Side-chain changes in a nanobody against a Gfo/Idh/MocA family protein

A lone tryptophan, the only one in the target sequence, sat on a strand at a site that also included other strands, helical surface and loops. The target was a Gfo/Idh/MocA family protein from Tetragenococcus koreensis, possibly just one domain of it, and the binder was a nanobody. All structures and effects on binding described here were computed, and none was measured.

Target sequence: MRNYQWGIIGTGDIAHQFVSQFKNNQSSISGVAARNFEKTKAFAQEYSIPSAYETVEELLDNPEIDMVYVAVPNNIHHYYITKSLQKGKHVLCGMCQIF

Starting nanobody: EVQLQASGGGLVQPGGSLRLSCAASGINLGFANLSWYRQAPGKQREVVATILGPDYPVYQDSVEGRFTISRDMAKNTVYLQMNSLKPEDTAVYFCNALDFGRGFEDYWGQGTQVTVSS

Modelled complex:
């Protein structure tokens, strides 16, 4: 089983649900980015996530992040999914996946 | 054991079409994200198209409108229909499956060569 470093895009209810149930001891959540940087920092502090990024692009430019969970509303998730894939990340999307 | 077998590459003239196939065994494609990547000589491997989850296709800008990713669950196979081919589409094409069940393991097929040339 490969060790993955995860980035989270978004800080709403779907993001909270994913992070609070994250139980893979061989992978970790290393960063979060969202539109509102103050909410991003509060989210990172709540879940002990090491990095809160000011922009999604900063998160996606980090080569140590392997996986991205896109937790933004449907009307904007296509943009972030596409950008994440273009930056070489594997993507899970909360509204696109069955959990 | 998971195996992905990519096929369907070849030599084609500009404006032509090819259909790539990736037959899967040992994995349920209904629980995987399915992707096609390509790598041209001297370039980094890049994603071409991905199906996220059950039915959410995403394409690289340079191929959108020309390429179509699809899957056939009965044959456990993913396809890339490539239309209006250009010389810049010349590359080795690889299929990838990310199993989003427990573990998030990804699997790669061997490449199939696509050459677009007069």
């Amino acid at each position: 089983m490969r060790n993955y470093q995860w980035g989270i895009i978004g800080t709403g209810d779907i993001a909270h649900q994913f992070v609070s149930q994250f139980k893979n001891n061989q992978s970790s959540i290393s960063g979060v980015a969202a539109r509102n940087f103050e909410k991003t920092k509060a989210f990172a502090q709540e879940y002990s996530i090491p990095s809160a990024y000011e922009t999604v692009e900063e998160l996606l430019d980090n080569p140590e992040i392997d996986m991205v969970y896109v937790a933004v509303p449907n009307n904007i998730h296509h943009y972030y999914i596409t950008k994440s894939l273009q930056k070489g990340k594997h993507v899970l999307c909360g509204m696109c996946q069955i959990f | 054991e998971v195996q992905l077998q990519a096929s369907g590459g070849g030599l084609v003239q500009p404006g032509g079409s090819l259909r790539l196939s990736c037959a899967a065994s040992g994995i349920n494609l209904g629980f995987a994200n399915l992707s096609w990547y390509r790598q041209a000589p001297g370039k980094q491997r890049e994603v071409v198209a991905t199906i996220l989850g059950p039915d959410y296709p995403v394409y690289q800008d340079s191929v959108e409108g020309r390429f179509t990713i699809s899957r056939d669950m009965a044959k456990n196979t993913v396809y890339l229909q490539m239309n209006s081919l250009k010389p810049e589409d010349t590359a080795v094409y690889f299929c990838n499956a990310l199993d989003f069940g427990r573990g998030f393991e990804d699997y790669w097929g061997q490449g199939t060569q696509v050459t677009v040339s007069s």

Residues are numbered sequentially along each chain, without an antibody numbering scheme. At the start, the nanobody's CDR2 loop lay against the target helix bearing His78, Ile81, Thr82 and Leu85. Its CDR3 covered the target's strand residues Tyr4, Trp6, Met67, His90 and Leu92, while Asn33 in CDR1 hydrogen-bonded to target Gln97 and the backbone of Val91. Each step altered the current lead, meaning the best nanobody so far.

The first step, Leu52→Met in CDR2, ranked lower than the starting design. Leucine had rested against target Ile81 and Val91, whereas methionine kept only Ile81. The branched side chain probably bridged helix and strand better, and a new backbone hydrogen bond from binder Gly103 to target Asn24 did not make up the difference.

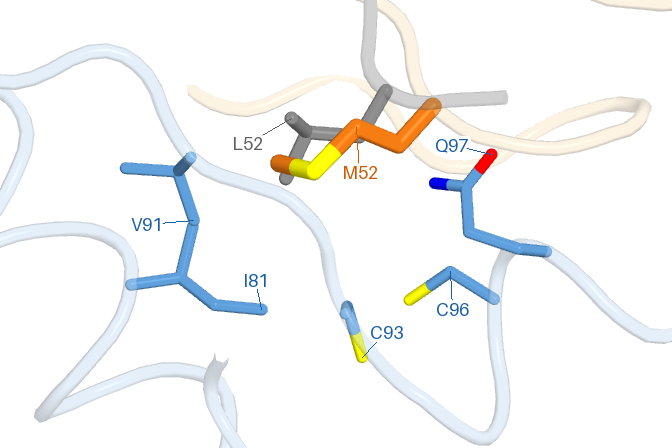
Leu52→Met near target Ile81 and Val91, with the old side chain in gray, the new one in orange and target residues in blue. Dashes in these pictures mark polar contacts in a single prediction; the description keeps to bonds found in a majority of the models.

Tyr56→His, also in CDR2, came out behind in the prediction. Tyrosine had touched target His77, His78, Ile81 and Cys96 and hydrogen-bonded to His78. The smaller histidine ring retained only His77 and Cys96, which suggested that it lacked the reach to engage the helix fully.

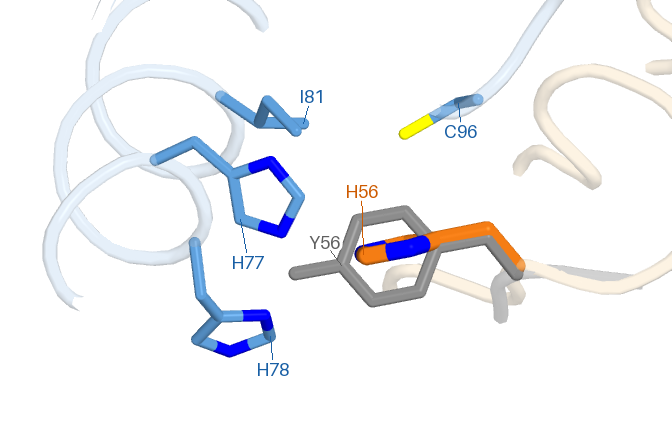
Tyr56→His beside target His77, His78, Ile81 and Cys96.

In CDR3, Asp106→Ala ranked about level with the start and was not adopted. The aspartate's hydrogen bonds to target Tyr4 and His90 disappeared, but alanine still touched His90 and bonded to Tyr4 through its backbone. The carboxylate apparently brought little net benefit, perhaps because its bonds only repaid the cost of shedding water.

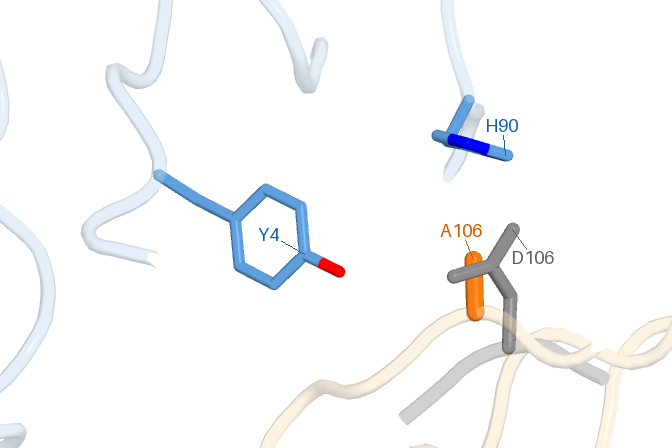
Asp106→Ala with target Tyr4 and His90.

Asn33→Thr/Gly53→Phe/Glu105→Ala, one replacement in each CDR, ranked far lower than the start. No reliable complex was predicted, so there were no new contacts to read. Asn33 had bonded to target Val91 and Gln97, Gly53 had grazed Cys96 and Gln97, and Glu105 had leaned on Met1. Lost hydrogen bonds or crowding by the new ring were plausible causes, but could not be separated.

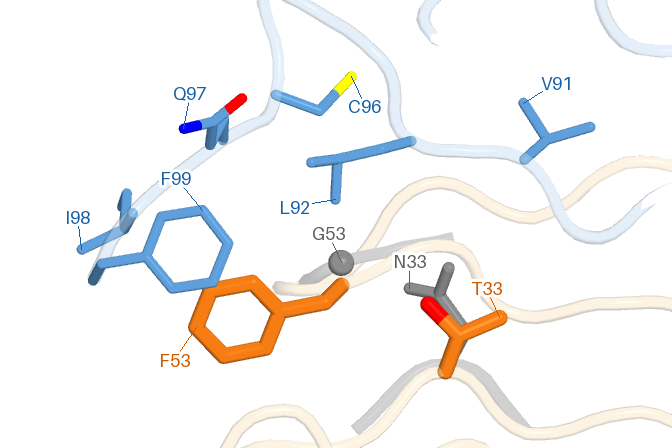
Asn33→Thr/Gly53→Phe near target Val91, Leu92, Cys96 and Gln97.

With Tyr56→Asn, the design fell far behind the start. The prediction no longer settled on a binding arrangement. Asparagine can form hydrogen bonds, but its short amide probably could not replace a ring that had spread across target His77, His78, Ile81 and Cys96.

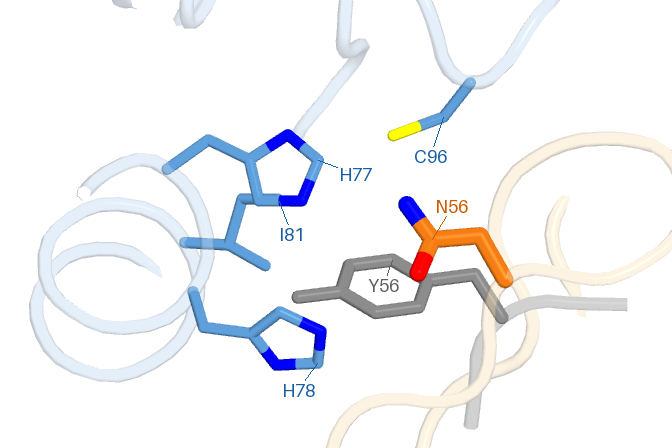
Tyr56→Asn and target His77, His78, Ile81 and Cys96.

Asp106→Val was predicted to bind more tightly and became the current lead. Like alanine, valine made a backbone hydrogen bond to target Tyr4 and touched His90, but it also pressed against Tyr4 and Met67. Since merely removing the charge had changed little, the gain likely came from added nonpolar surface against these strands.

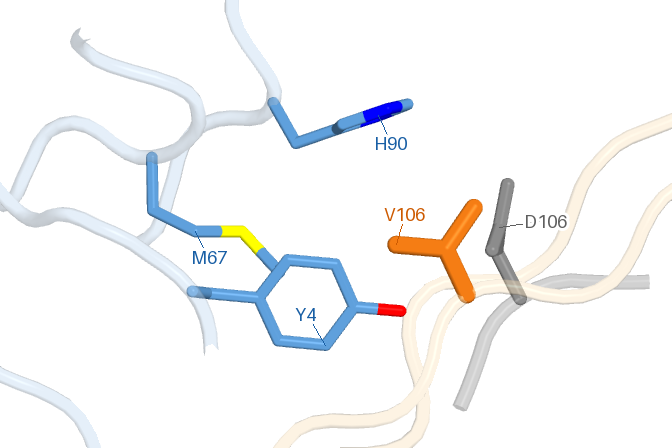
Asp106→Val among target Tyr4, Met67 and His90.

Made on the Val106 design, Leu52→Tyr ranked lower. Tyrosine kept leucine's contacts with target Ile81 and Val91, added Cys93 and Cys96, and hydrogen-bonded to the Val91 backbone. Binder Tyr56 also gained a bond to target His77. However, binder Thr50 and Val58 came off target Leu85, and Val106 stopped packing against target Tyr4. The larger ring seemed to gain local contacts at the expense of the wider fit.

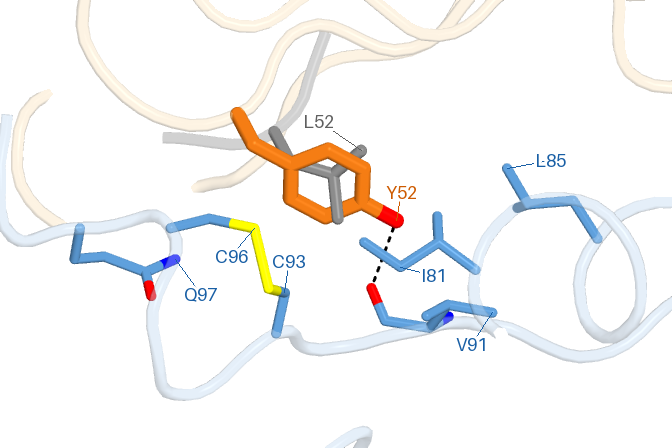
Leu52→Tyr near target Ile81, Leu85, Val91, Cys93 and Cys96.

Phe104→Leu in CDR3 left the ranking essentially unchanged, and phenylalanine stayed. In the current lead, its ring lay among target Trp6, Phe18, Phe22 and Leu92, while leucine reached only Trp6 and Phe18. Elsewhere, binder Glu105 gained a hydrogen bond to target Tyr4, and binder Trp108 met target His90. A smaller hydrophobic group thus appeared tolerable, possibly helped by those additions.

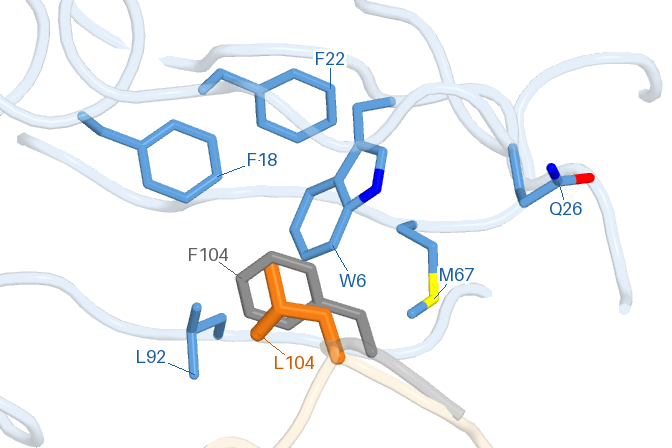
Phe104→Leu among target Trp6, Phe18, Phe22 and Leu92.

Gly53→Ser in CDR2 came out ahead and was carried forward alongside Val106. Glycine had only brushed target Cys96 and Gln97, whereas serine formed a backbone hydrogen bond to Gln97. Binder Phe104 picked up target Met67, although binder Phe100 lost Gln97. Because the new bond used the main chain, serine may have helped by steadying the loop, as it allows fewer backbone shapes than glycine.

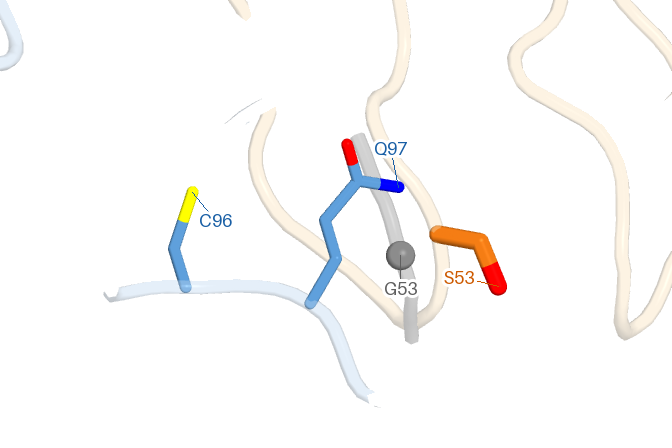
Gly53→Ser beside target Cys96 and Gln97.

Ser53→Asn/Glu105→Asp/Val106→Leu ranked far below this new lead. Asn53 lacked the backbone bond to target Gln97, and binder Asn33 lost its bond to the same residue. Position 105 stayed marginal. Leu106 lay against target Tyr4, Met67 and His90, but without valine's backbone bond to Tyr4. Packing elsewhere shifted both ways, so the missing hydrogen bonds offered the simplest explanation, though no single replacement could be blamed.

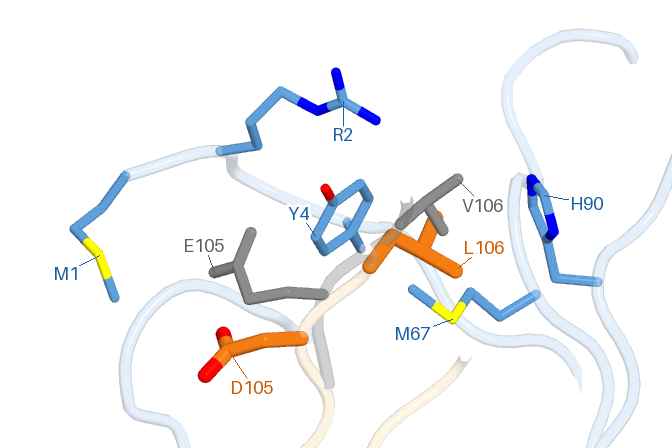
Glu105→Asp/Val106→Leu near target Met1, Tyr4, Met67 and His90.

Pro54→Tyr/Leu98→Gln/Val106→Tyr came out far behind, with no dependable placement on the target. Pro54 in CDR2 had scarcely met target Cys96, Leu98 in CDR3 had sat against Met67 and Leu92, and Val106 against Tyr4 and His90. A polar amide on that greasy patch, or the bulk of either tyrosine, could have disrupted the fit.

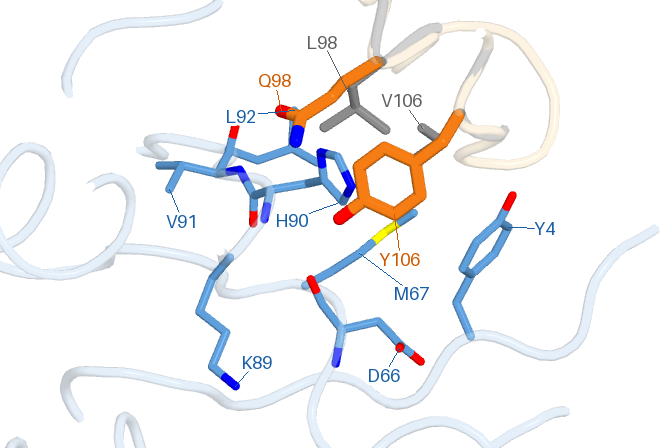
Leu98→Gln/Val106→Tyr overlaid on the earlier design's pose, with target Tyr4, Met67, His90 and Leu92.

The replacement Phe104→Ser was predicted to bind more weakly than the current lead. Phenylalanine had contacted target Trp6, Phe18, Phe22, Met67 and Leu92. Serine kept only Trp6, although binder Val106 regained Met67. Read together with the neutral leucine result, this suggested that the cluster needed a sizeable hydrophobic partner, though not necessarily an aromatic one.

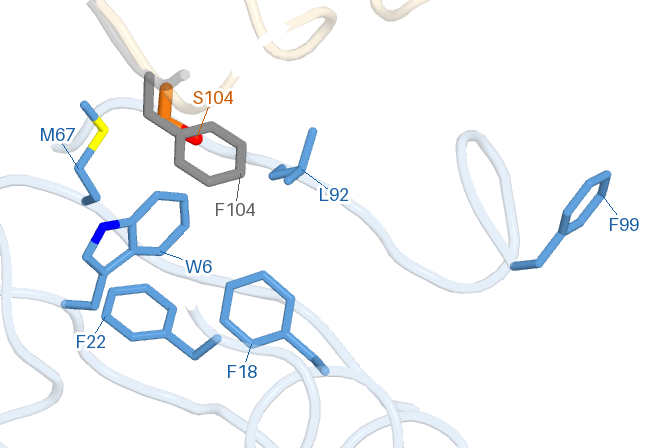
Phe104→Ser with target Trp6, Phe18, Phe22, Met67 and Leu92.

Tyr56→Asp ranked far lower. Tyrosine's hydrogen bond to target His78 and its packing against His77, Ile81 and Cys96 gave way to faint contact with the histidines, and binder Phe104 slipped off target Met67. An acid might seem a natural partner for histidine, but histidine is mostly uncharged near neutral pH. As with the earlier replacements here, reach and ring surface seemed to matter more than polarity.

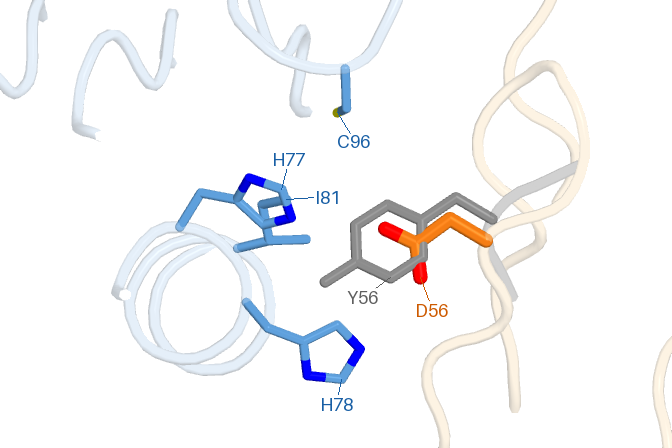
Tyr56→Asp near target His77, His78, Ile81 and Cys96.

Leu52→Met/Pro54→Asp/Leu98→Phe ranked higher, and all three replacements entered the current lead. Where Leu98 had touched target Met67 and Leu92, phenylalanine also reached Trp6, His90 and Val91. Met52 kept target Ile81, and Asp54 stayed at the fringe near Cys96. Binder Val47 moved from target Leu85 to Gln86, which also gained hydrogen bonds from binder Tyr59 and Gln60. Meanwhile, binder Ser53 lost its backbone bond to Gln97, and Tyr56 lost target His77. The broad ring lying across the strands was the likeliest source of the gain, especially as Met52 alone had ranked lower, but Phe98 was not tested by itself.

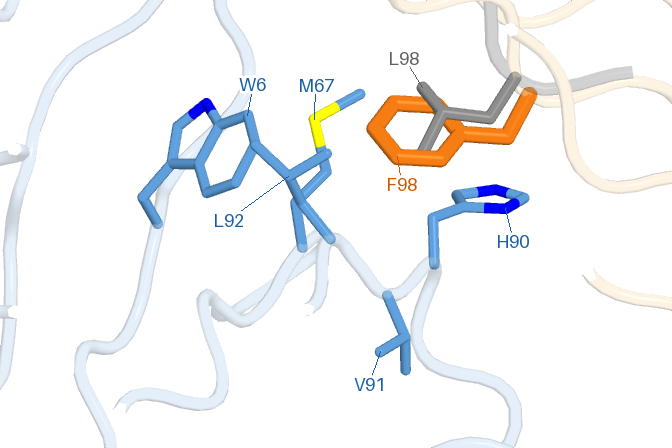
Leu98→Phe among target Trp6, Met67, His90, Val91 and Leu92.

Against that lead, Asn33→His/Thr50→Ile/Phe104→Trp fell far behind. His33 preserved the bond to the target's Val91 backbone, Ile50 in CDR2 still met Leu85, and Trp104 added target Phe18 to phenylalanine's partners. Binder Phe98 lost target Trp6, perhaps crowded by the larger ring, and binder Gln60 lost its packing against Gln86. These modest changes did not explain so large a drop.

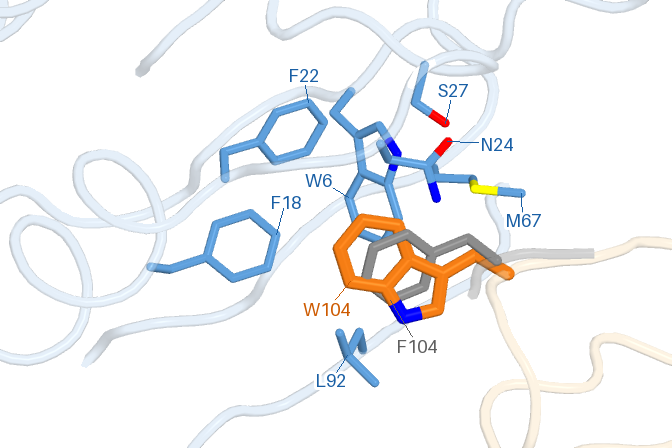
Phe104→Trp beside target Trp6, Phe18, Phe22, Met67 and Leu92.

Asp54→Ser/Phe98→Leu/Gly103→Ala was predicted to bind much more weakly. Positions 54 and 103 had little or no target contact before or after, while Leu98 retained only target Met67. The links from binder Val47, Tyr59 and Gln60 to target Gln86 also vanished. This again pointed toward Phe98, although the other replacements could have altered loop shape without touching the target.

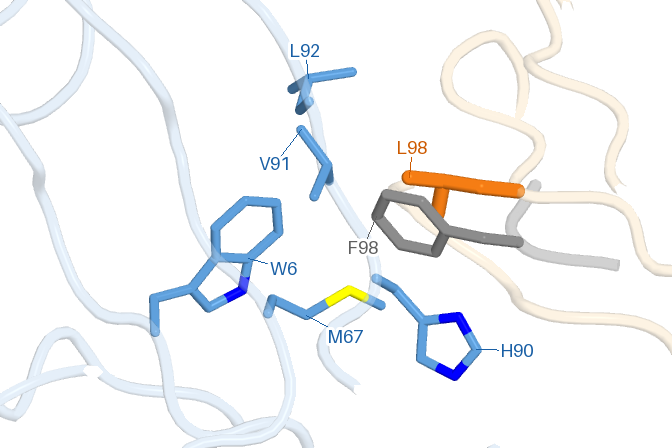
Phe98→Leu with target Trp6, Met67, His90, Val91 and Leu92.

Asn96→Pro, at the base of CDR3, ranked far lower and yielded no trustworthy complex. The asparagine had only grazed target His90, so lost contact was an unlikely cause. Proline removes a backbone hydrogen-bond donor and restricts the chain, and it may have distorted the support for the loop.

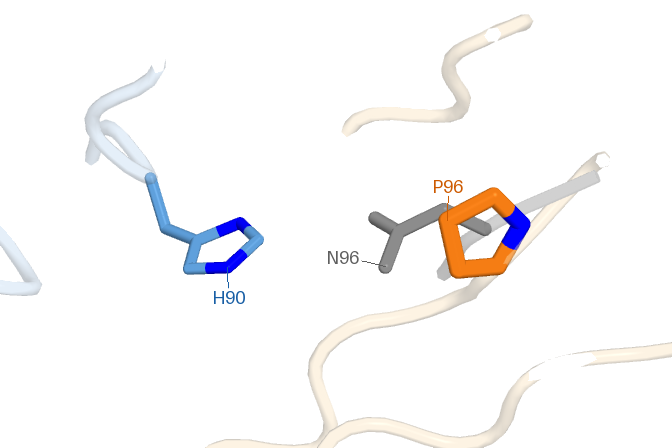
Asn96→Pro overlaid on the earlier design's pose, near target His90.

Tyr56→Leu/Phe98→Val/Phe104→Leu came out far behind the current lead, and its binding position was left unresolved. Tyr56 had rested on target His78, while both phenylalanines had contacted Trp6, Met67 and Leu92. The new side chains were all hydrophobic but smaller, so together they probably left too little surface for packing. Leu104 alone had been tolerated earlier, which cast more suspicion on the other replacements or on the combination.

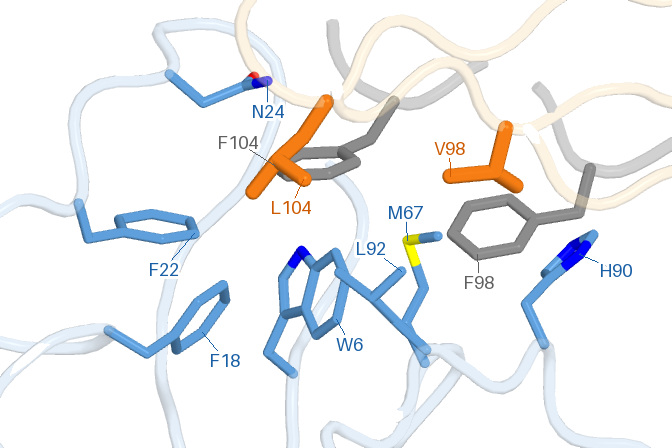
Phe98→Val/Phe104→Leu near target Trp6, Phe22, Met67, His90 and Leu92.

Met52→Ile ranked lower and was set aside. The side chain traded target Ile81 for Leu85, while binder Gln60 and Phe100 lost their packing against target Gln86 and Gln97, respectively. Isoleucine branches next to the backbone and may have seated CDR2 differently on the helix, another sign that shape mattered here as well as hydrophobicity.

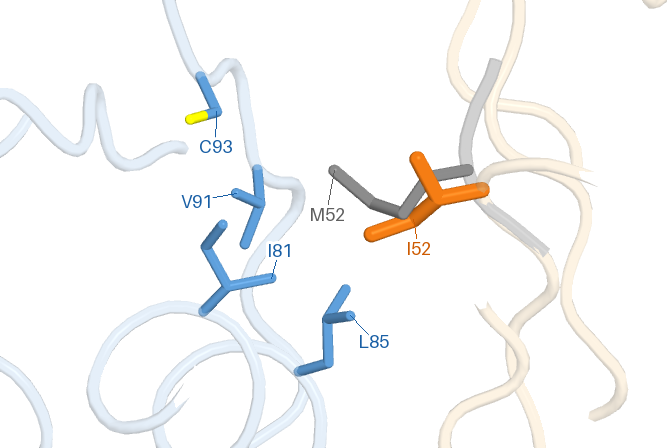
Met52→Ile with target Ile81, Leu85, Val91 and Cys93.

The best design overall therefore carried Leu52→Met/Gly53→Ser/Pro54→Asp/Leu98→Phe/Asp106→Val. It ranked far higher than the start, and its interface was predicted with confidence. In its final model, binder Ser53 hydrogen-bonded to target Gln97, and binder Asp61 joined the bonds around target Gln86.

Final nanobody: EVQLQASGGGLVQPGGSLRLSCAASGINLGFANLSWYRQAPGKQREVVATIMSDDYPVYQDSVEGRFTISRDMAKNTVYLQMNSLKPEDTAVYFCNAFDFGRGFEVYWGQGTQVTVSS

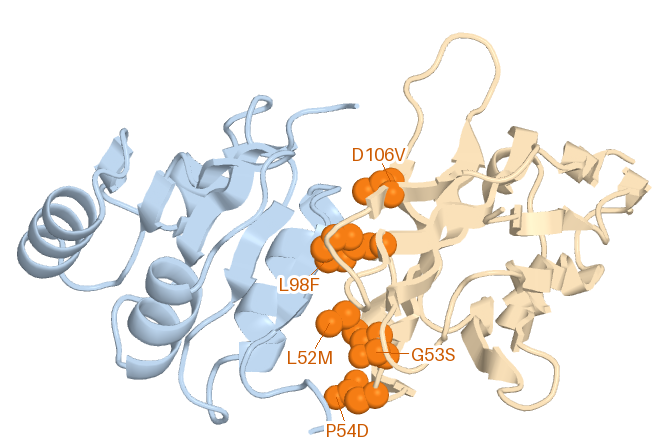
The whole final complex, with the target in pale blue, the binder in pale orange and side chains that differ from the start as orange spheres.

The predictions favored a binder that covered the target's strands around Trp6, Met67, His90 and Leu92 with hydrophobic CDR3 side chains. That meant phenylalanine at binder position 98, on the evidence of combined replacements, phenylalanine or leucine at 104, and a compact valine at 106 beside target Tyr4. Along the helix, they favored tyrosine at binder position 56 against target His78, and leucine or methionine at 52 against Ile81, with leucine ahead in the direct comparison. Polar contacts framed this packing, with binder Asn33 bonding to the target's Val91 backbone, a small serine at 53 to Gln97, and residues 59 to 61 to Gln86. The predictions disfavored shorter polar residues at 56, serine at 104, tyrosine or isoleucine at 52, proline at 96, and shrinking several of the binder's aromatic side chains at once.